The binder covered a patch of a DinB-like domain-containing protein, from an unclassified Armatimonadota bacterium, where a helical face rich in glutamate and histidine lay between two loops. One loop carried arginines, a glycine and a methionine, and the other an arginine, a proline, a phenylalanine and an aspartate. Every structure and outcome described here came from computational prediction, and none was measured at the bench.

Target sequence: MSALDGLLLAWDRQQAMILDLLDVVSDDHMSLRALEGRMTVGEHFQHISEVRMYWLGQIAAKNPGANINGPRLPFDGTRDGLRQALEGSHAAARSYLAASLESDSAGTPYDHPALYFGHMLWHEGWHVGQIDLALERGGAELSEEWAERALWERWRGPEEWE

Starting binder sequence: NEEVSEETKEAAEEVLEELEDLYEDFKEAVKDLKSGGSSAKKREAVYALKRAMDPKFVAFVKEYGKNEELNNAAMDIVDKVLALYPH

Predicted starting complex, target first:
Amino acid sequence: MSALDGLLLAWDRQQAMILDLLDVVSDDHMSLRALEGRMTVGEHFQHISEVRMYWLGQIAAKNPGANINGPRLPFDGTRDGLRQALEGSHAAARSYLAASLESDSAGTPYDHPALYFGHMLWHEGWHVGQIDLALERGGAELSEEWAERALWERWRGPEEWE
Amino acid sequence: NEEVSEETKEAAEEVLEELEDLYEDFKEAVKDLKSGGSSAKKREAVYALKRAMDPKFVAFVKEYGKNEELNNAAMDIVDKVLALYPH
């Protein structure tokens, strides 16, 4: 497996983790918050997708001809809409990463496309942590077994996870 | 050449104008917070803006979201909102 293939696999596993988390949250828990004045669970998922697309938009504006392929879908207020936004933003980012990491091109606002990748992983982990706290405070704590499998063991490959 | 009737396009443009007006109203509030507000207050103002706009975006997407030109116009407004609190 090449380094490019490994990074794209990591991006796909990040997406799978986010979608599994979306699927385990019931509809009536979408309004839970980690603290008063913070995002709801649903707002965290929406924000994740919006920030992926926001920074791709900045890249496209500053680097004409950047290869960004994927629908830019607004959130429509539903769970299916959240899923579509996460899928579309994942596809758009994946297209950019696949093309730009292969060419090893420097650019702006990111000095290298790996920094976009690292930023999205960091940003999404930041919001997943708040989703986890919101669920715990709301009496909907993720089970230890589910969290170990879906959030942690997924990173160690199919031989260990299944 | 027209995938959307002129009446539908005019209705969509009215909704886009309402979204832009709401953004402009709250943009000034966010700027005022820099003079004496905390980043927590700025974040709360941006989220209040998003909560005020989201029902209009939801209605817009349900009615007009398949039209590429109109969808791009709506996403430009989303980008403006994110620029007030980018990560």
């Amino acid at each position: 497996m090449s380094a490019l293939d490994g990074l794209l696999l990591a991006w796909d596993r990040q997406q799978a983790m986010i979608l599994d988390l979306l699927d385990v949250v019931s509809d009536d828990h979408m309004s839970l918050r980690a603290l008063e004045g913070r995002m709801t669970v649903g707002e965290h998922f929406q924000h994740i997708s919006e920030v992926r697309m926001y920074w791709l938009g900045q890249i496209a504006a500053k680097n004409p001809g950047a290869n960004i392929n994927g629908p830019r879908l607004p959130f429509d207020g539903t769970r299916d809409g959240l899923r579509q936004a996460l899928e579309g933003s994942h596809a758009a980012a994946r297209s950019y990463l696949a093309a730009s990491l292969e060419s090893d091109s420097a650019g702006t606002p990111y000095d290298h496309p790996a920094l976009y990748f690292g930023h999205m992983l960091w940003h999404e982990g930041w919001h997943v942590g708040q989703i986890d706290l919101a669920l715990e405070r709301g009496g909907a704590e993720l089970s230890e077994e589910w969290a170990e499998r879906a959030l942690w063991e997924r990173w160690r490959g199919p031989e260990e996870w299944e | 050449n027209e995938e959307v009737s002129e009446e539908t396009k005019e209705a969509a443009e009215e909704v886009l104008e309402e979204l832009e007006d709401l953004y402009e109203d709250f943009k000034e509030a966010v700027k005022d917070l820099k003079s004496g507000g905390s980043s927590a207050k700025k974040r709360e103002a941006v989220y209040a803006l998003k909560r005020a706009m989201d029902p209009k975006f939801v209605a817009f997407v349900k009615e007009y979201g398949k039209n590429e030109e109109l969808n791009n116009a709506a996403m430009d407004i989303v980008d403006k909102v994110l620029a007030l609190y980018p990560h």

The starting design was an 87-residue minibinder that met the target with its second and third helices and its C-terminal tail. Its Lys50, Arg51 and Asp79 formed salt bridges with target Glu50, Glu43 and Arg72, respectively, while its Tyr47 rested on target Met39 and its Leu82 and Ala83 on target Tyr54. Each variant was compared with the parent sequence, meaning the best design up to that point.

The variant K50F/D54P/M75E/D79E was predicted to be strongly deleterious. It could not be placed on the target with confidence, so only the old contacts offered clues. Binder Lys50 had paired with target Glu50, Asp54 had grazed target Gln46, and Met75 and Asp79 had both met target Arg72. Losing a salt bridge and putting proline inside a helix were plausible costs, but no single mutation could be blamed.

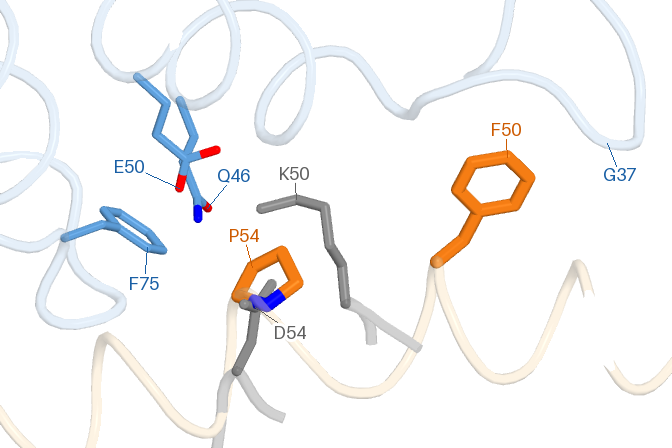
K50F and D54P laid onto the parent's pose near target Gly37, Gln46, Glu50 and Phe75, with old side chains in gray, new ones in orange and target residues in blue. The close-ups each come from a single predicted structure, whose polar contacts are dashed; some don't hold up in repeat predictions, and the text doesn't count them.

E44S/R51Y/V58Y/N71I was expected to reduce affinity. Again no reliable binding geometry emerged. In the parent, binder Glu44 had brushed target Gly37, Arg51 had bridged to target Glu43, and Val58 and Asn71 had leaned on the loop spanning target Pro74 to Gly77. The tyrosines may have removed a useful charge or crowded that loop, though their effects could not be separated from the rest.

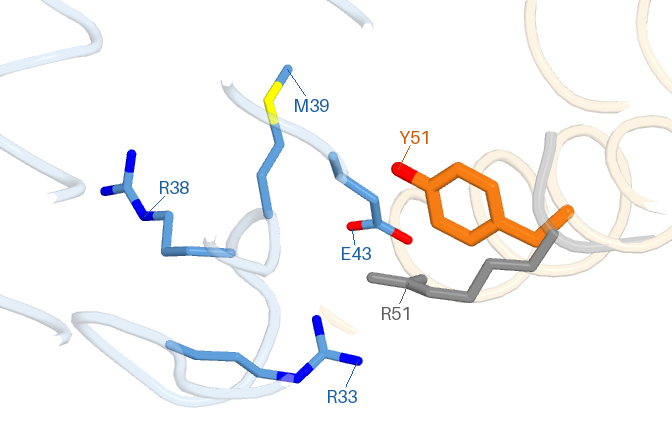
R51Y laid onto the parent's pose, with target Arg33, Arg38, Met39 and Glu43.

The single mutation R51L was predicted to be deleterious. Binder Arg51 had sat between opposite charges, attracted by target Glu43 and uncomfortably near target Arg33. Leucine could pair with neither, and the variant's placement was uncertain. This suggested that relieving the repulsion did not make up for leaving a hydrocarbon side chain in so charged a spot.

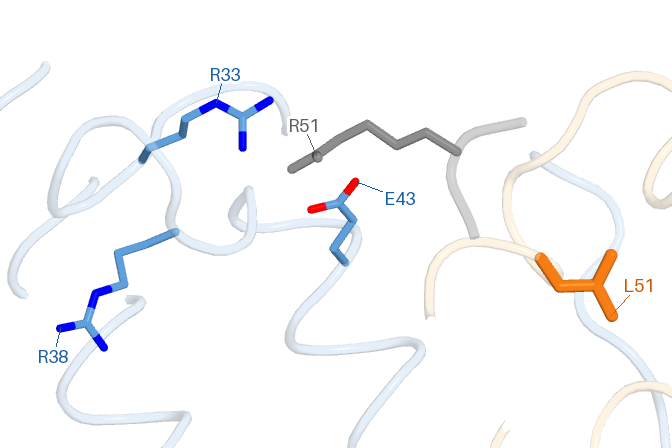
R51L laid onto the parent's pose, beside target Arg33, Arg38 and Glu43.

V78Y was expected to enhance affinity, and it was carried forward. Binder Val78, on the third helix, had scarcely reached target Glu50, whereas tyrosine hydrogen-bonded to it and lay against target Pro74. A ring with a polar tip probably suited this gap between a carboxylate and a proline. Binder Asp54 also gained a hydrogen bond to target Gln46, while binder Val58, Val61 and Asp79 lost their packing against target Gly77, Pro74 and Tyr54, respectively.

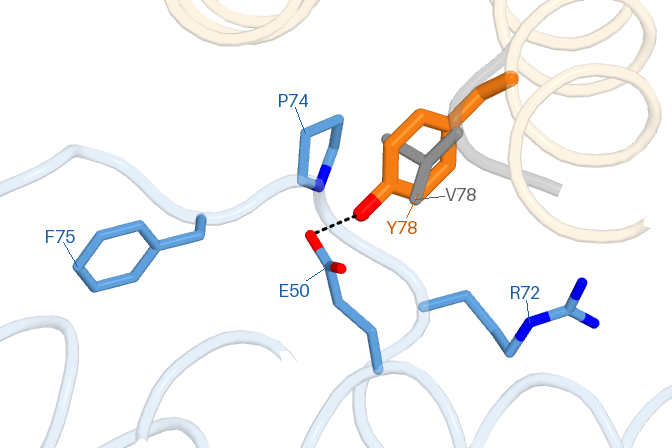
V78Y with target Glu50, Arg72, Pro74 and Phe75.

For A83V, the prediction was reduced affinity. Both alanine and valine at this binder position touched target Tyr54, so the contacts did not explain the difference. Valine's branched side chain may have fitted less easily against the ring, and it is also a poorer helix former than alanine.

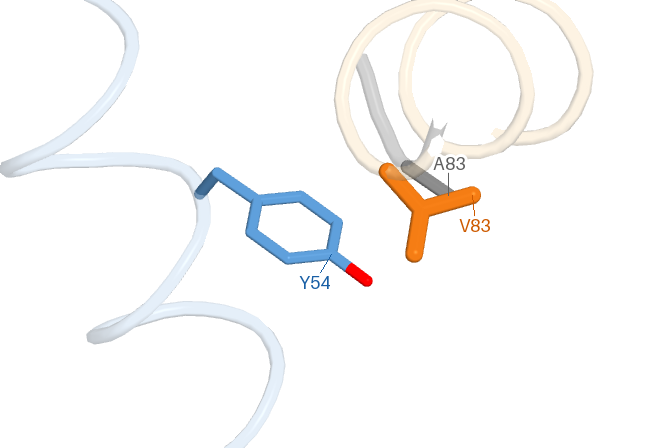
A83V next to target Tyr54.

R43Y was predicted to be strongly beneficial and joined the parent sequence. Binder Arg43, on the second helix, had pressed against target Arg38, bringing like charges together. Tyrosine kept the contact without the repulsion, the likely source of the gain, and aromatic rings are generally good partners for arginine. Next door, binder Glu44 gained a backbone-to-backbone hydrogen bond with target Gly37. Binder Asp54 traded its hydrogen bond to target Gln46 for contact with target Phe75.

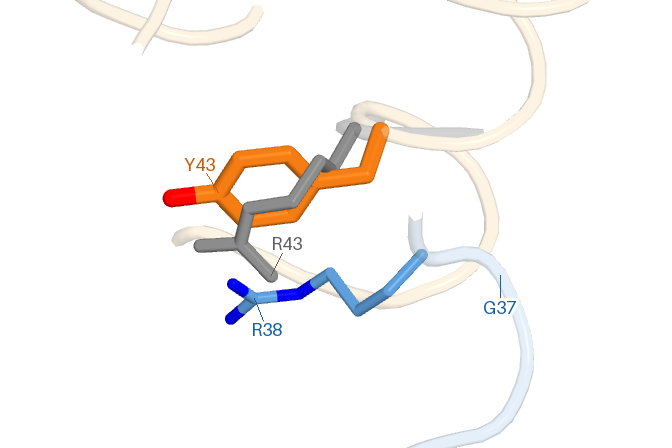
R43Y with target Gly37 and Arg38.

V61L was expected to lower affinity. Neither side chain held a lasting contact with the target in this background, so any effect was probably indirect. Binder Asp54 swung back from target Phe75 to Gln46, and binder Tyr47 lost touch with target Gly37, hinting that the larger residue had nudged the second helix.

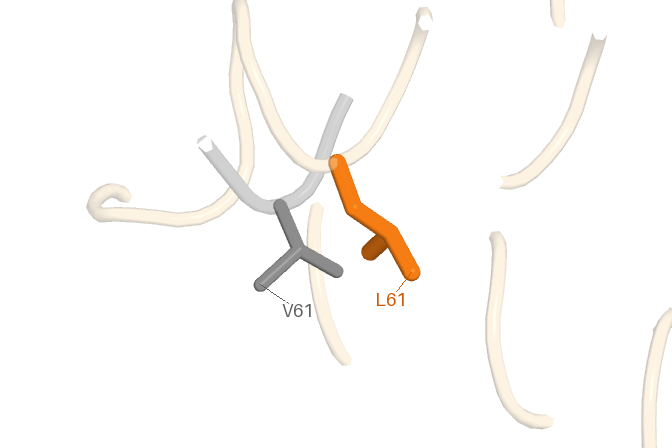
V61L, with no target residue close enough to be drawn.

The mutation K9R was predicted to be deleterious. This position lay on the binder's first helix, where neither lysine nor arginine engaged the target. The only change at the interface was the loss of contact between binder Tyr47 and target Gly37, which left the result without a clear explanation.

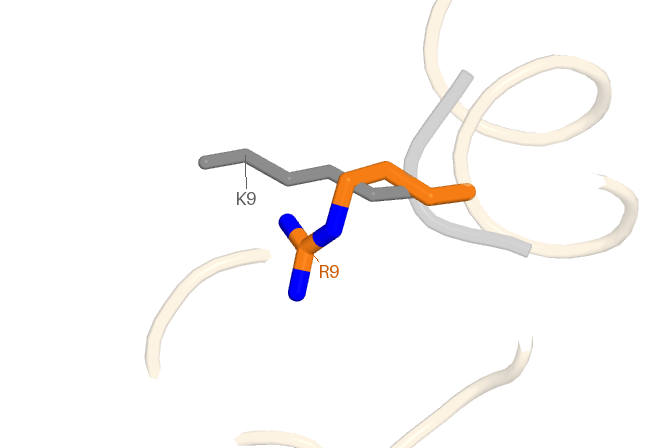
K9R, with no target residue within drawing range.

F57M was predicted to be neutral, and the parent sequence was retained. Methionine lay against target Pro74 just as binder Phe57 had, suggesting that nonpolar bulk mattered more here than an aromatic ring. A new backbone hydrogen bond from binder His87 to target His123 brought no evident advantage.

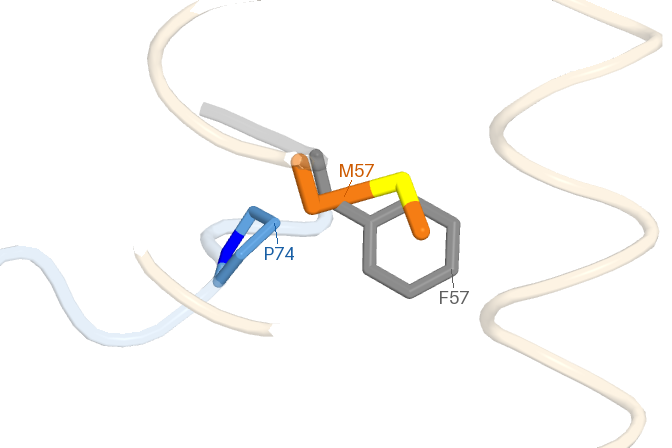
F57M against target Pro74.

K41E was expected to leave affinity essentially unchanged and was not kept. Binder position 41, on the second helix, had no persistent target partner with either charge, which probably explained its tolerance of the reversal. Neighboring binder Ala40 picked up a contact with target Glu36.

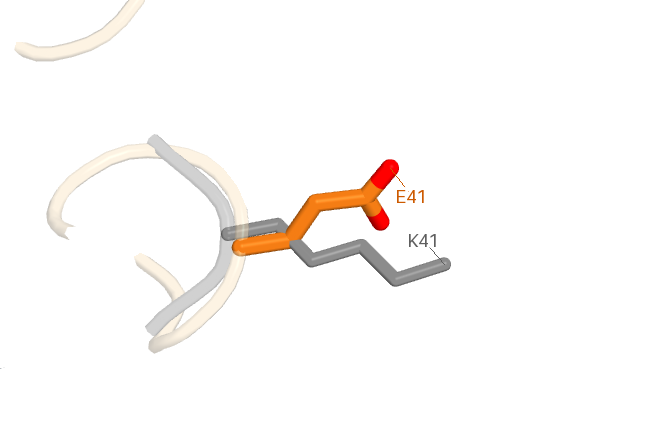
K41E, with no target residue near enough to be shown.

A large drop in affinity was predicted for Y85E. Tyr85, in the binder's tail, had nestled against target Met39 and His47. Glutamate still touched His47 and even hydrogen-bonded to it, but it abandoned Met39 and brought a negative charge close to target Glu50. Contacts also shifted elsewhere, with binder Tyr47 leaving target Gly37 and binder Asp54 moving from target Phe75 to Gln46. The new polar interactions apparently could not repay the lost aromatic packing and added repulsion.

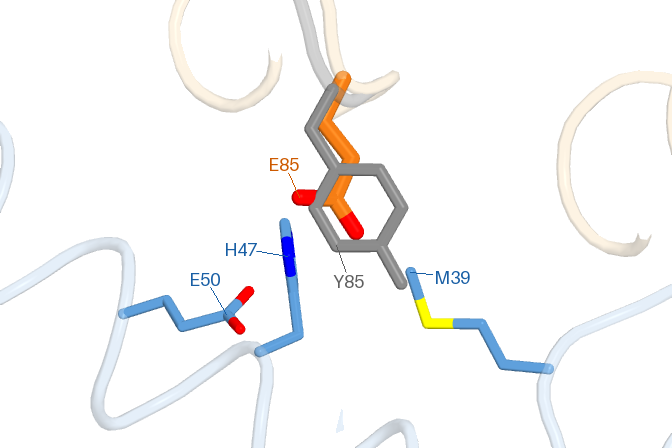
Y85E among target Met39, His47 and Glu50.

D54H was expected to reduce affinity. Binder Asp54 had touched target Phe75 while sitting near the like charge of target Glu50. Histidine removed that repulsion, hydrogen-bonded to target Gln46 and Glu50, and met target Pro74, but gave up Phe75, and binder Tyr47 again left target Gly37. These contacts looked favorable on balance and did not account for the outcome.

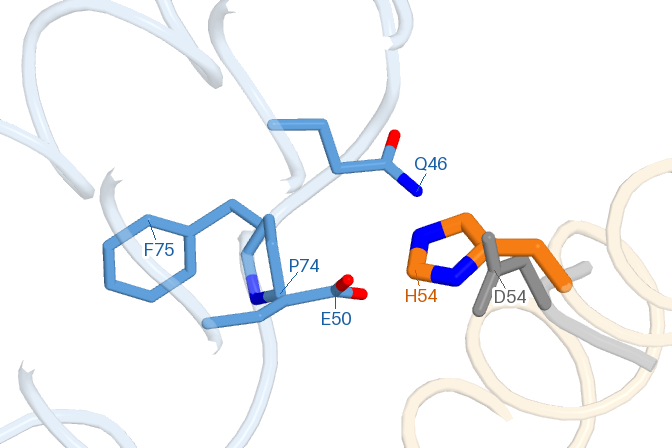
D54H with target Gln46, Glu50, Pro74 and Phe75.

E44R was predicted to be highly deleterious. In the parent, binder Glu44 formed a salt bridge with target Arg33 and held target Gly37 through both packing and a backbone hydrogen bond. Arginine kept only a glancing contact with Gly37, and binder Tyr47 and Asp54 slipped away from target Gly37 and Phe75. A positive charge probably made a poor neighbor for this arginine-bearing loop.

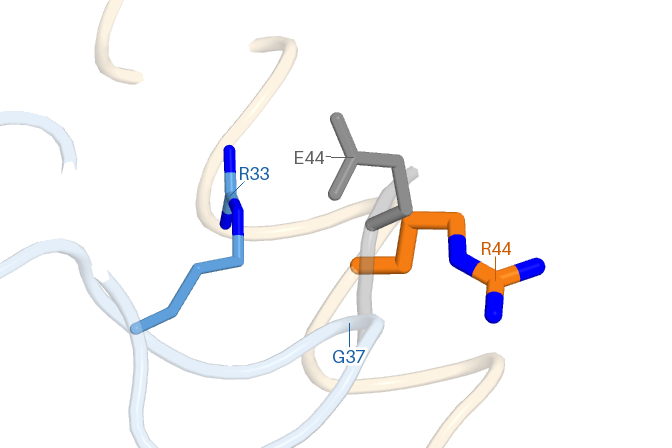
E44R near target Arg33 and Gly37.

The combination S35T/R51E/V58A/M75I was expected to enhance affinity and became the new parent sequence. Binder Glu51 reversed the arrangement seen with arginine, forming a salt bridge with target Arg33 while lying against the like-charged target Glu43. Together with R51L, this suggested that the position needed a charge able to pair with one of those neighbors. Binder Ala58 preserved valine's contacts with target Pro74 and Asp76, Ile75 preserved methionine's with target Arg72, and position 35 stayed clear of the target. Binder Val61 regained target Pro74, while binder Tyr47 lost target Gly37, so that loss did not always signal a poorer design. No one mutation could be credited.

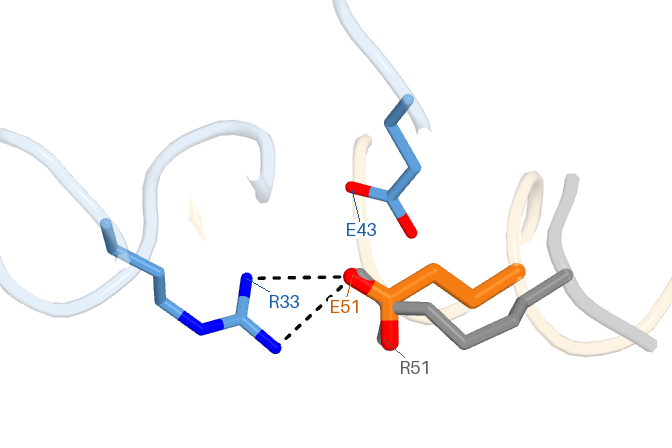
R51E with target Arg33 and Glu43.

K50P was predicted to reduce affinity sharply. The variant had no dependable placement on the target. Proline removed the salt bridge from binder Lys50 to target Glu50 and, lacking a backbone NH, probably distorted the second helix. Both variants that replaced this lysine fared badly in the predictions, but both also introduced a proline, so the value of the charge alone remained uncertain.

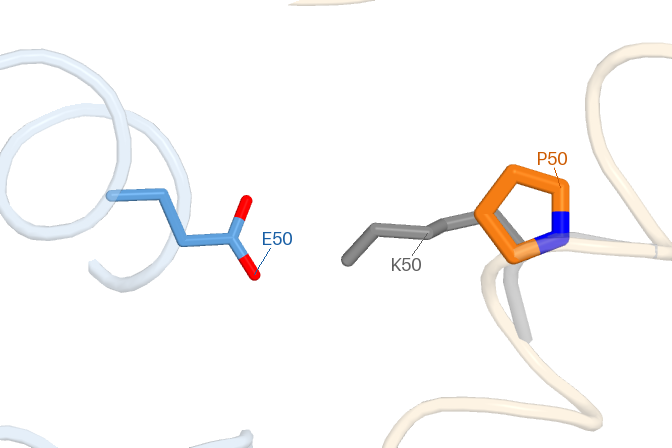
K50P laid onto the parent's pose, opposite target Glu50.

The best design overall carried S35T/R43Y/R51E/V58A/M75I/V78Y. It was predicted to bind far better than the starting design, with a confidently modelled interface.

Final binder sequence: NEEVSEETKEAAEEVLEELEDLYEDFKEAVKDLKTGGSSAKKYEAVYALKEAMDPKFAAFVKEYGKNEELNNAAIDIYDKVLALYPH

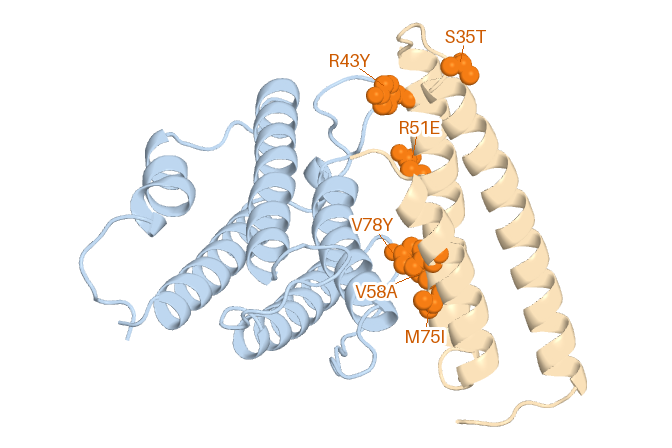
The whole final complex, with the target in pale blue, the binder in pale orange and side chains that differ from the start as orange spheres.

Against this target, the predictions favored tyrosine at three binder positions: 43, against target Arg38; 78, between target Glu50 and Pro74; and 85, against target Met39 and His47. They favored acidic residues toward the loop bearing target Arg33 and Gly37, with glutamate at binder position 44 and, less certainly, at 51. The best design also retained the salt bridges from binder Lys50 to target Glu50 and from binder Asp79 to target Arg72, although neither was tested cleanly. Nonpolar side chains carried much of the rest, with phenylalanine or methionine at binder position 57 and the smaller Ala58 and Val61 around target Pro74, and binder Leu82 and Ala83 on target Tyr54.

The predictions disfavored arginine at binder positions 43 and 44, leucine at 51, histidine at 54, glutamate at 85, larger replacements at 61 and 83, and proline within the second helix. Extra hydrogen bonds alone were a poor guide, and the clearest predicted gains came from aromatic side chains that filled a gap or replaced a repelling charge.